# Nanobody contacts with a Desulfovibrio phage tail assembly chaperone-like protein

An aspartate in a target loop, met by polar side chains from the nanobody's CDR2, marked one end of the modelled binding site. The other end was largely hydrophobic. The target was a phage tail assembly chaperone-like domain-containing protein from Desulfovibrio, possibly a single domain of it.

Target sequence: MAARASRLRAARDALLAATDKFMLADYPISSAELVEVKSYRQMLRDLPAQEGAPFDGGGDDTPWPAIPQL

Starting nanobody (VHH): QVQLQESGGGLVQAGGSLRLSCAASGRTLSDAAMGWFRQAPGKEREFVAAINFIGGSTKYVDSVKGRFTISRDNSKNTVYLEMNSLKPEDTAVYYCGARRTAGRGLLEPDTYDYWGQGTQVTVSS

Every structure was computed, and each effect described here reflects a model's assessment of the interface rather than a measurement. Residues are numbered sequentially along each chain, without an antibody numbering scheme. All mutations were in the binder, and each mutant was built from and compared with the incumbent, the best design up to that point.

## The hydrophobic surface and the target's C-terminal tail

The first mutant combined Arg27→Tyr in CDR1 with Ile54→Arg in CDR2. Arg27 had grazed target Leu70, while Ile54 had rested against target Leu15 and Trp64. The predicted loss was large, and the model could not place the binder with confidence. A charged group probably suited the nonpolar leucine and tryptophan poorly, although neither mutation was tested alone.

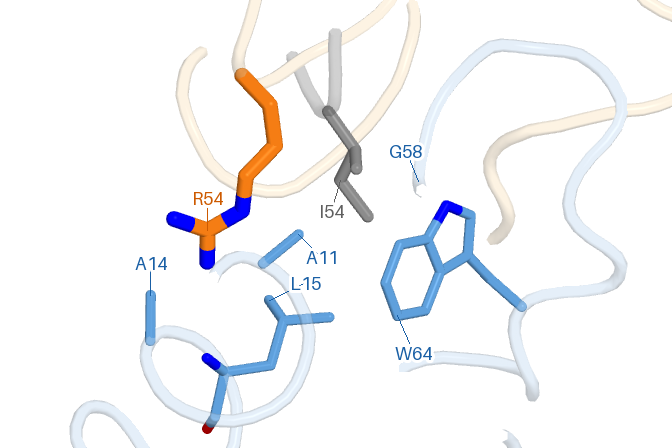
Ile54→Arg near target Leu15 and Trp64, with the old side chain in gray, the new one in orange and target residues in blue. Dashes in these pictures mark polar contacts in a single prediction; a bond that most other predictions lack is treated as absent in the text.

Ser30→Thr, Arg100→Ile and Tyr114→Thr came next. Ser30 had lain at the edge of target Ile67. In CDR3, Arg100 had packed against target Ala66, Ile67 and Gln69 and hydrogen-bonded to the Ile67 backbone, and Tyr114 had both packed against and hydrogen-bonded to Gln69. The mutant was far less likely to bind, by the model, and had no reliable pose. The shorter CDR3 side chains may have failed to reach the tail.

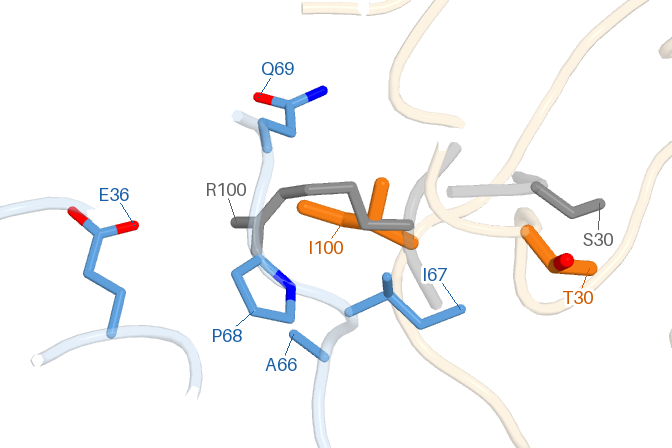
Arg100→Ile and Ser30→Thr with target Ala66, Ile67, Pro68 and Gln69.

## Around target Asp60 and Ile67

Ala32→Asp altered a residue lying against target Ile67, and Lys59→Asn replaced a salt-bridge partner of target Asp60. The pair underperformed badly in silico, leaving the binding mode uncertain. Either a carboxylate against a hydrocarbon side chain or the missing positive charge could have been responsible.

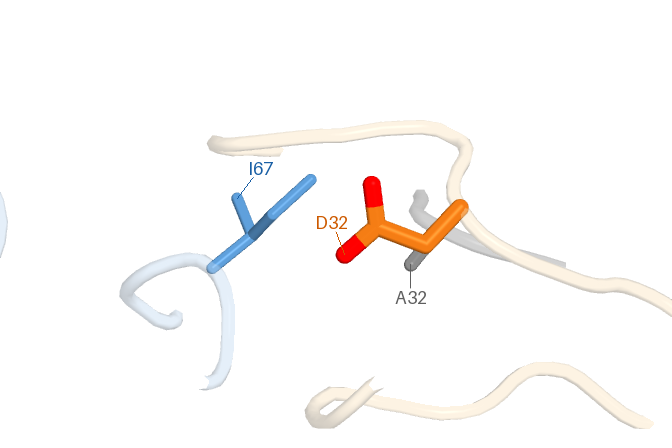
Ala32→Asp beside target Ile67, with the mutant superposed on the earlier design's pose.

Gly26→Met was paired with Ser57→Asn. The glycine had only brushed target Leu70, whereas the serine had hydrogen-bonded to target Asp60. These mutations were expected to reduce affinity, and no dependable pose emerged. Asparagine can also donate a hydrogen bond, but its longer side chain may have fitted this spot less well.

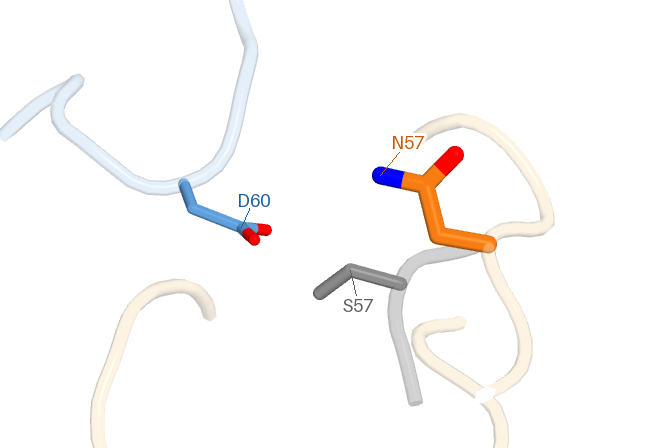
Ser57→Asn next to target Asp60.

## CDR1 and its neighbours

Another mutant carried Leu29→Phe, Arg100→Lys and Arg104→Tyr. Leu29 had nestled among target Ala18, Thr19, Phe22, Ile67, Pro68 and Leu70. Arg100 had bound the tail, and Arg104 had formed a salt bridge with target Asp61. A large predicted loss followed, with no settled pose. Possible causes included crowding by the phenyl ring, lysine's more limited hydrogen bonding and removal of the charge at 104.

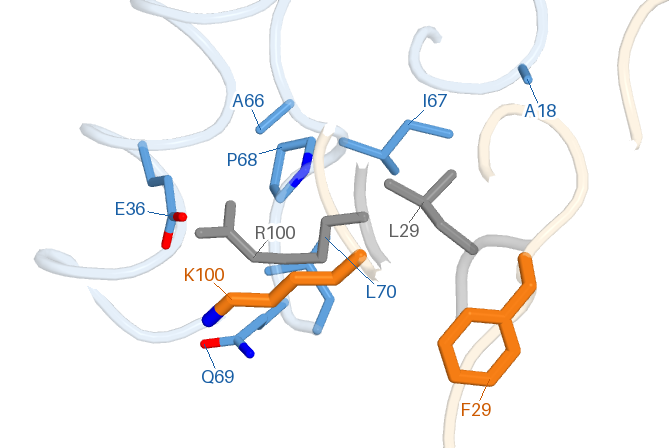
Leu29→Phe and Arg100→Lys superposed on the earlier design's pose, with target Ala18, Ala66, Ile67 and Leu70.

Thr28→Ala and Thr58→Ile were then tried together. Thr28 had packed against target Phe22 and used its backbone to hydrogen-bond with target Lys21 and Leu70; binder Thr58 had made no lasting contact. This mutant outperformed the starting design in silico and became the incumbent. Ala28 kept the same interactions, suggesting that the threonine hydroxyl was dispensable, and Ile58 stayed clear of the target. The contacts did not explain the gain.

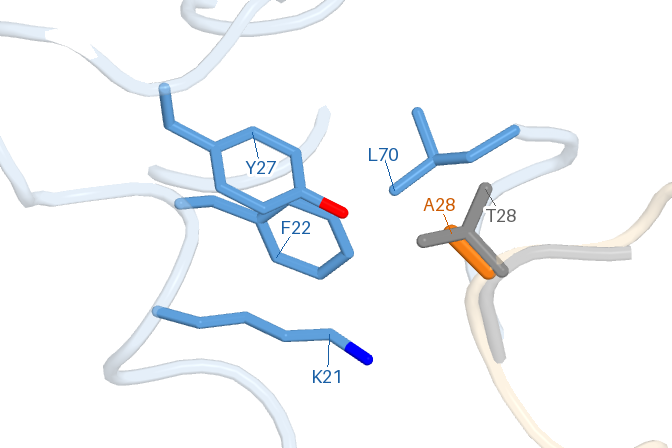
Thr28→Ala with target Lys21, Phe22, Tyr27 and Leu70.

Asp31→His changed a residue that skimmed target Ile67, while Tyr114→Phe removed the hydroxyl from the ring that packed against and hydrogen-bonded to target Gln69. By the model, the mutant was less likely to bind. His31 remained peripheral, and Phe114 kept only the packing. Binder Arg27 formed a salt bridge with target Glu33, and binder Ala28 lost its Phe22 packing and Leu70 hydrogen bond, so a shift of CDR1 may have contributed.

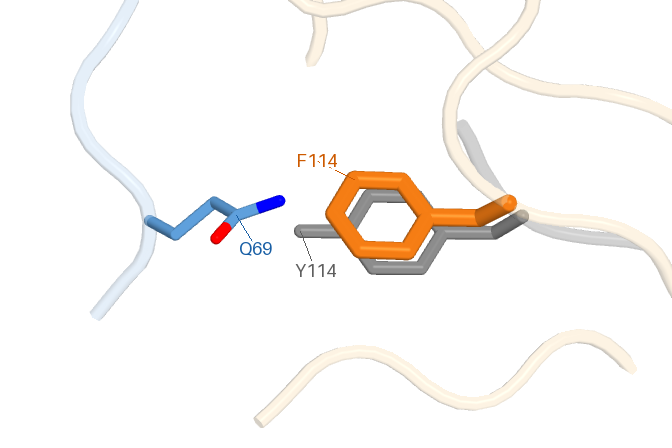
Tyr114→Phe beside target Gln69.

Leu29→Phe was tested again, now with Ser30→Asp and Gly103→Pro. Unlike the enclosed leucine, Ser30 and Gly103 had made only glancing contact, with target Ile67 and Asp60 respectively. The combination was expected to reduce affinity sharply and could not be placed reliably. Both Phe29 mutants had thus fared poorly, consistent with a pocket too small for the ring, though each carried other mutations.

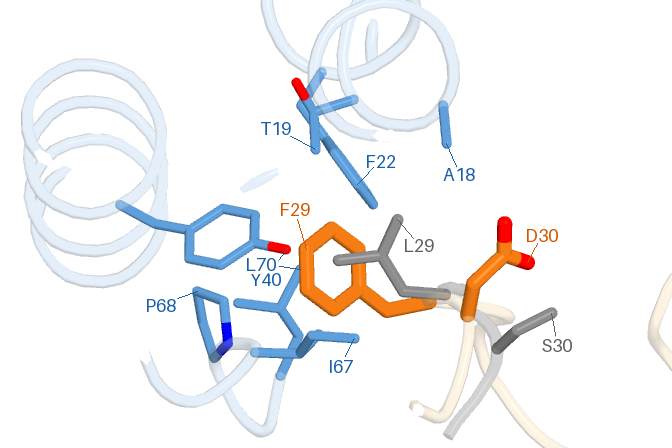
Leu29→Phe and Ser30→Asp among target Ala18, Thr19, Phe22, Ile67, Pro68 and Leu70.

Arg27→Met and Ser30→Gly replaced residues on the fringes of target Leu70 and Ile67, respectively. The result was a predicted gain, and both mutations were carried forward. Met27 packed against target Gln69, while Gly30 remained marginal. A flexible, uncharged side chain plausibly lay more comfortably along the tail, but the glycine might also have helped by changing the loop's shape.

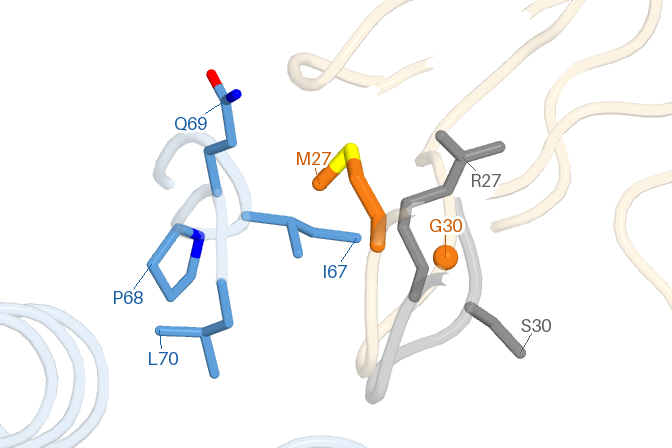
Arg27→Met and Ser30→Gly along target Ile67, Pro68, Gln69 and Leu70.

## The acidic loop

Gly55→His and Arg104→His replaced a residue just within reach of target Gly58 and the salt-bridge partner of target Asp61. The mutant fell far below the incumbent in silico. His55 packed against target Gly59 and hydrogen-bonded to Asp60, His104 packed against Asp60 and hydrogen-bonded to Asp61, and binder Ala102 met target Trp64. However, binder Asn52, Ser57 and Lys59 all lost their bonds to Asp60. The histidines appeared to have displaced a more favorable polar network.

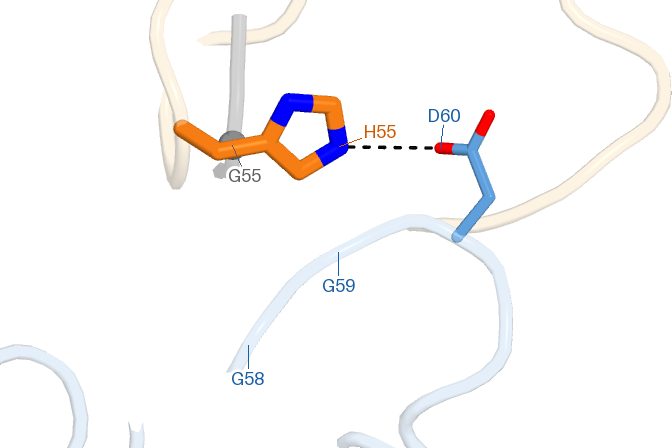
Gly55→His beside target Gly58, Gly59 and Asp60.

The next mutant contained Asp31→Glu, Ser57→Asp and Gly103→Asn. Ser57 had hydrogen-bonded to target Asp60, which Gly103 scarcely reached, and Asp31 had bordered target Ile67. The model rated binding far less likely and found no convincing pose. Asp57 would have set a like charge against Asp60, a plausible but unisolated cause.

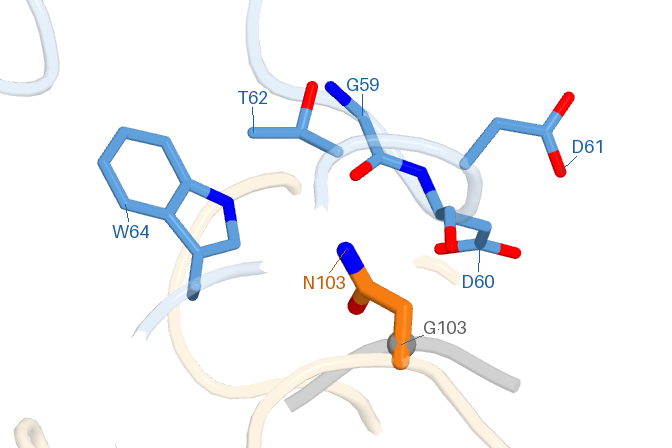
Gly103→Asn near target Asp60, Asp61 and Thr62, with the mutant superposed on the earlier design's pose.

## CDR3 and the edges of the site

Asp31→His and Tyr114→Phe returned on the newer incumbent, joined by Phe53→Leu. Asp31 had still only skimmed target Ile67, Tyr114 had packed against and hydrogen-bonded to target Gln69, and Phe53 had lacked any steady contact. The trio was expected to enhance affinity and was retained. Phe114 packed against Gln69 without the hydrogen bond, and His31 and Leu53 added no firm contact. Binder Ala28 lost its hydrogen bond to target Leu70, and Arg100 its packing against Ile67. The contacts therefore left the gain unexplained. The contrast with the earlier His31 and Phe114 mutant could have come from Leu53 or from the Met27 and Gly30 background.

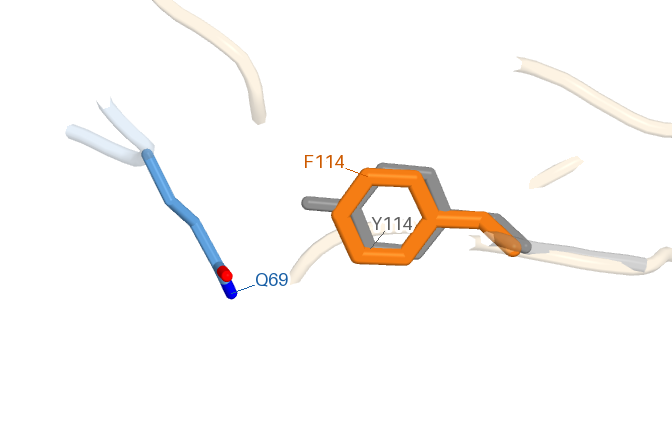
Tyr114→Phe next to target Gln69.

Gly55→Gln, Arg100→Leu and Gly103→Glu followed. The glycines had flanked target Gly58 and Asp60, respectively, and Arg100 had packed against target Ala66 and bonded to the Ile67 backbone. The mutant strongly underperformed in silico and yielded no trustworthy pose. Leucine could offer no side-chain hydrogen bond, and Glu103 may have been repelled by the acidic loop.

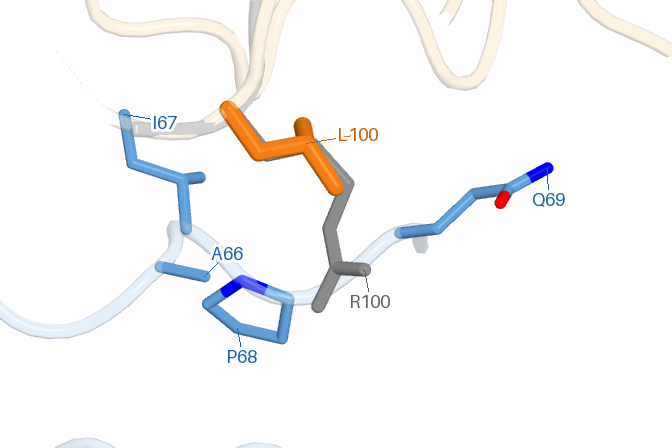
Arg100→Leu superposed on the earlier design's pose, with target Ala66, Ile67, Pro68 and Gln69.

The same lightly engaged glycines were then changed by Gly55→Leu and Gly103→Pro, for a predicted loss. Leu55 packed against target Gly58, Pro103 against target Thr62 and binder Thr101 against target Ala66. In CDR1, meanwhile, Ala28 parted from target Phe22 and Ala32 from target Ile67. Added bulk at one end may have loosened the other.

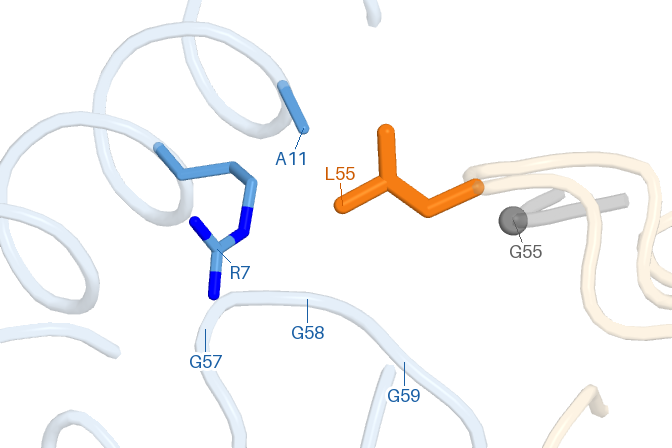
Gly55→Leu near target Gly57, Gly58 and Gly59.

## Around target Gln69

Met27→Arg and Phe114→Tyr restored two starting residues. Met27 had by then packed against target Ile67 and Gln69, and Phe114 against Gln69. The reversion was expected to reduce affinity substantially. Tyr114 regained its hydrogen bond to Gln69 and Arg100 its packing there, but neither Tyr114 nor framework Val2 packed against that residue any longer. Arg27 turned to target Glu33, forming a salt bridge, and hydrogen-bonded to the target Pro28 backbone. These polar contacts apparently did not compensate for the packing surrendered along the tail.

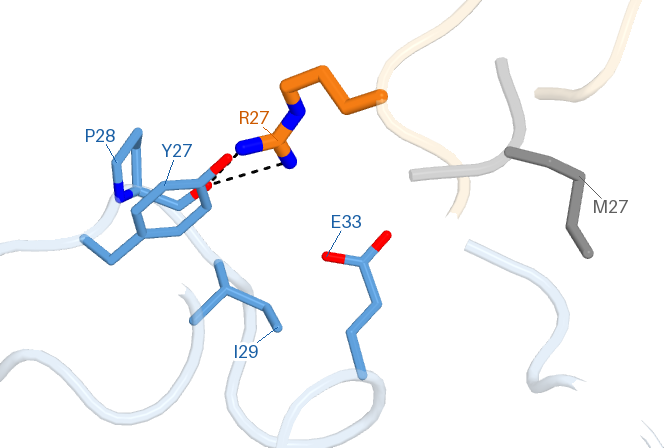
Met27→Arg near target Pro28 and Glu33, with the old binder superposed on the new pose.

Met27→Arg was also combined with Ala28→Thr and Gly30→Ser. Besides Met27's packing along the tail, Ala28 had rested against target Phe22 and Leu70, and Gly30 had grazed target Ile67. This mutant was much less likely to bind, by the model. Arg27 again engaged target Pro28 and Glu33, Thr28 kept only Phe22, and Ser30 stayed peripheral. Binder Arg100 gained packing against target Gln69 as Val2 lost it, and Leu29 left target Ala18. Arginine at 27, common to both reversions, probably drew CDR1 out of position.

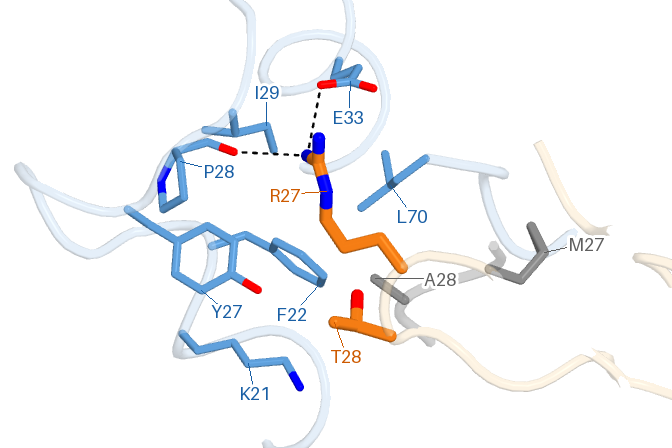
Met27→Arg and Ala28→Thr near target Phe22, Pro28, Glu33 and Leu70, with the old binder superposed on the new pose.

Arg104→Ser and Phe114→Leu shortened the residues that formed the salt bridge with target Asp61 and packed against target Gln69. The predicted loss was large. Ser104 only brushed target Asp60, and Leu114 made no sustained contact. Although binder Thr101 now packed against target Ala66, CDR3 seemed to have lost its hold at both ends of the site.

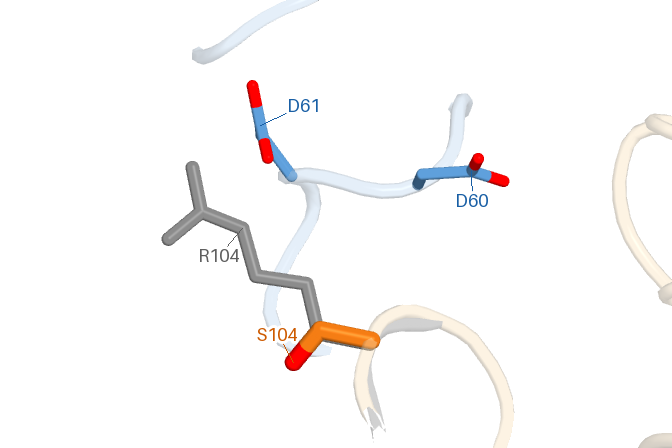
Arg104→Ser near target Asp60 and Asp61.

## The complete interface

The best design carried Arg27→Met, Thr28→Ala, Ser30→Gly, Asp31→His, Phe53→Leu, Thr58→Ile and Tyr114→Phe. It far outperformed the starting nanobody in silico, with a confidently predicted interface.

Final sequence: QVQLQESGGGLVQAGGSLRLSCAASGMALGHAAMGWFRQAPGKEREFVAAINLIGGSIKYVDSVKGRFTISRDNSKNTVYLEMNSLKPEDTAVYYCGARRTAGRGLLEPDTYDFWGQGTQVTVSS

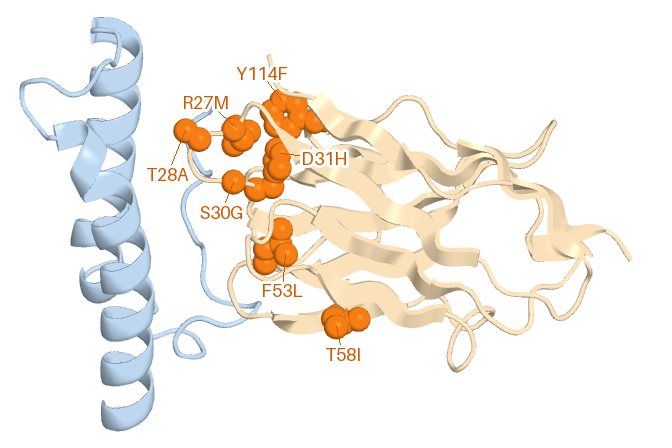
The final complex, with the target in pale blue, the binder in pale orange and side chains that differ from the start as orange spheres.

Because mutations were always tested in groups, individual preferences remain inferences. On the hydrophobic surface, the predictions favored binder Leu29 in the pocket between target Phe22 and the tail, small alanines at 28 and 32, and Ile54 against target Leu15 and Trp64. Along the tail, they favored Arg100 bonded to the target Ile67 backbone, and nonpolar packing around target Gln69 from Val2, Met27 and an aromatic ring at 114. At the acidic loop, they favored hydrogen-bond donors and positive charge: binder Asn52, Ser57 and Lys59 for target Asp60, and Arg104 for target Asp61.

The predictions argued against charge at binder positions 27, 32 and 54, a phenyl ring at 29, acidic residues facing Asp60, replacing either CDR3 arginine at 100 or 104, and enlarging Gly55 or Gly103. New contacts did not bring a predicted gain when they came at the expense of the Asp60 network or the packing of CDR1.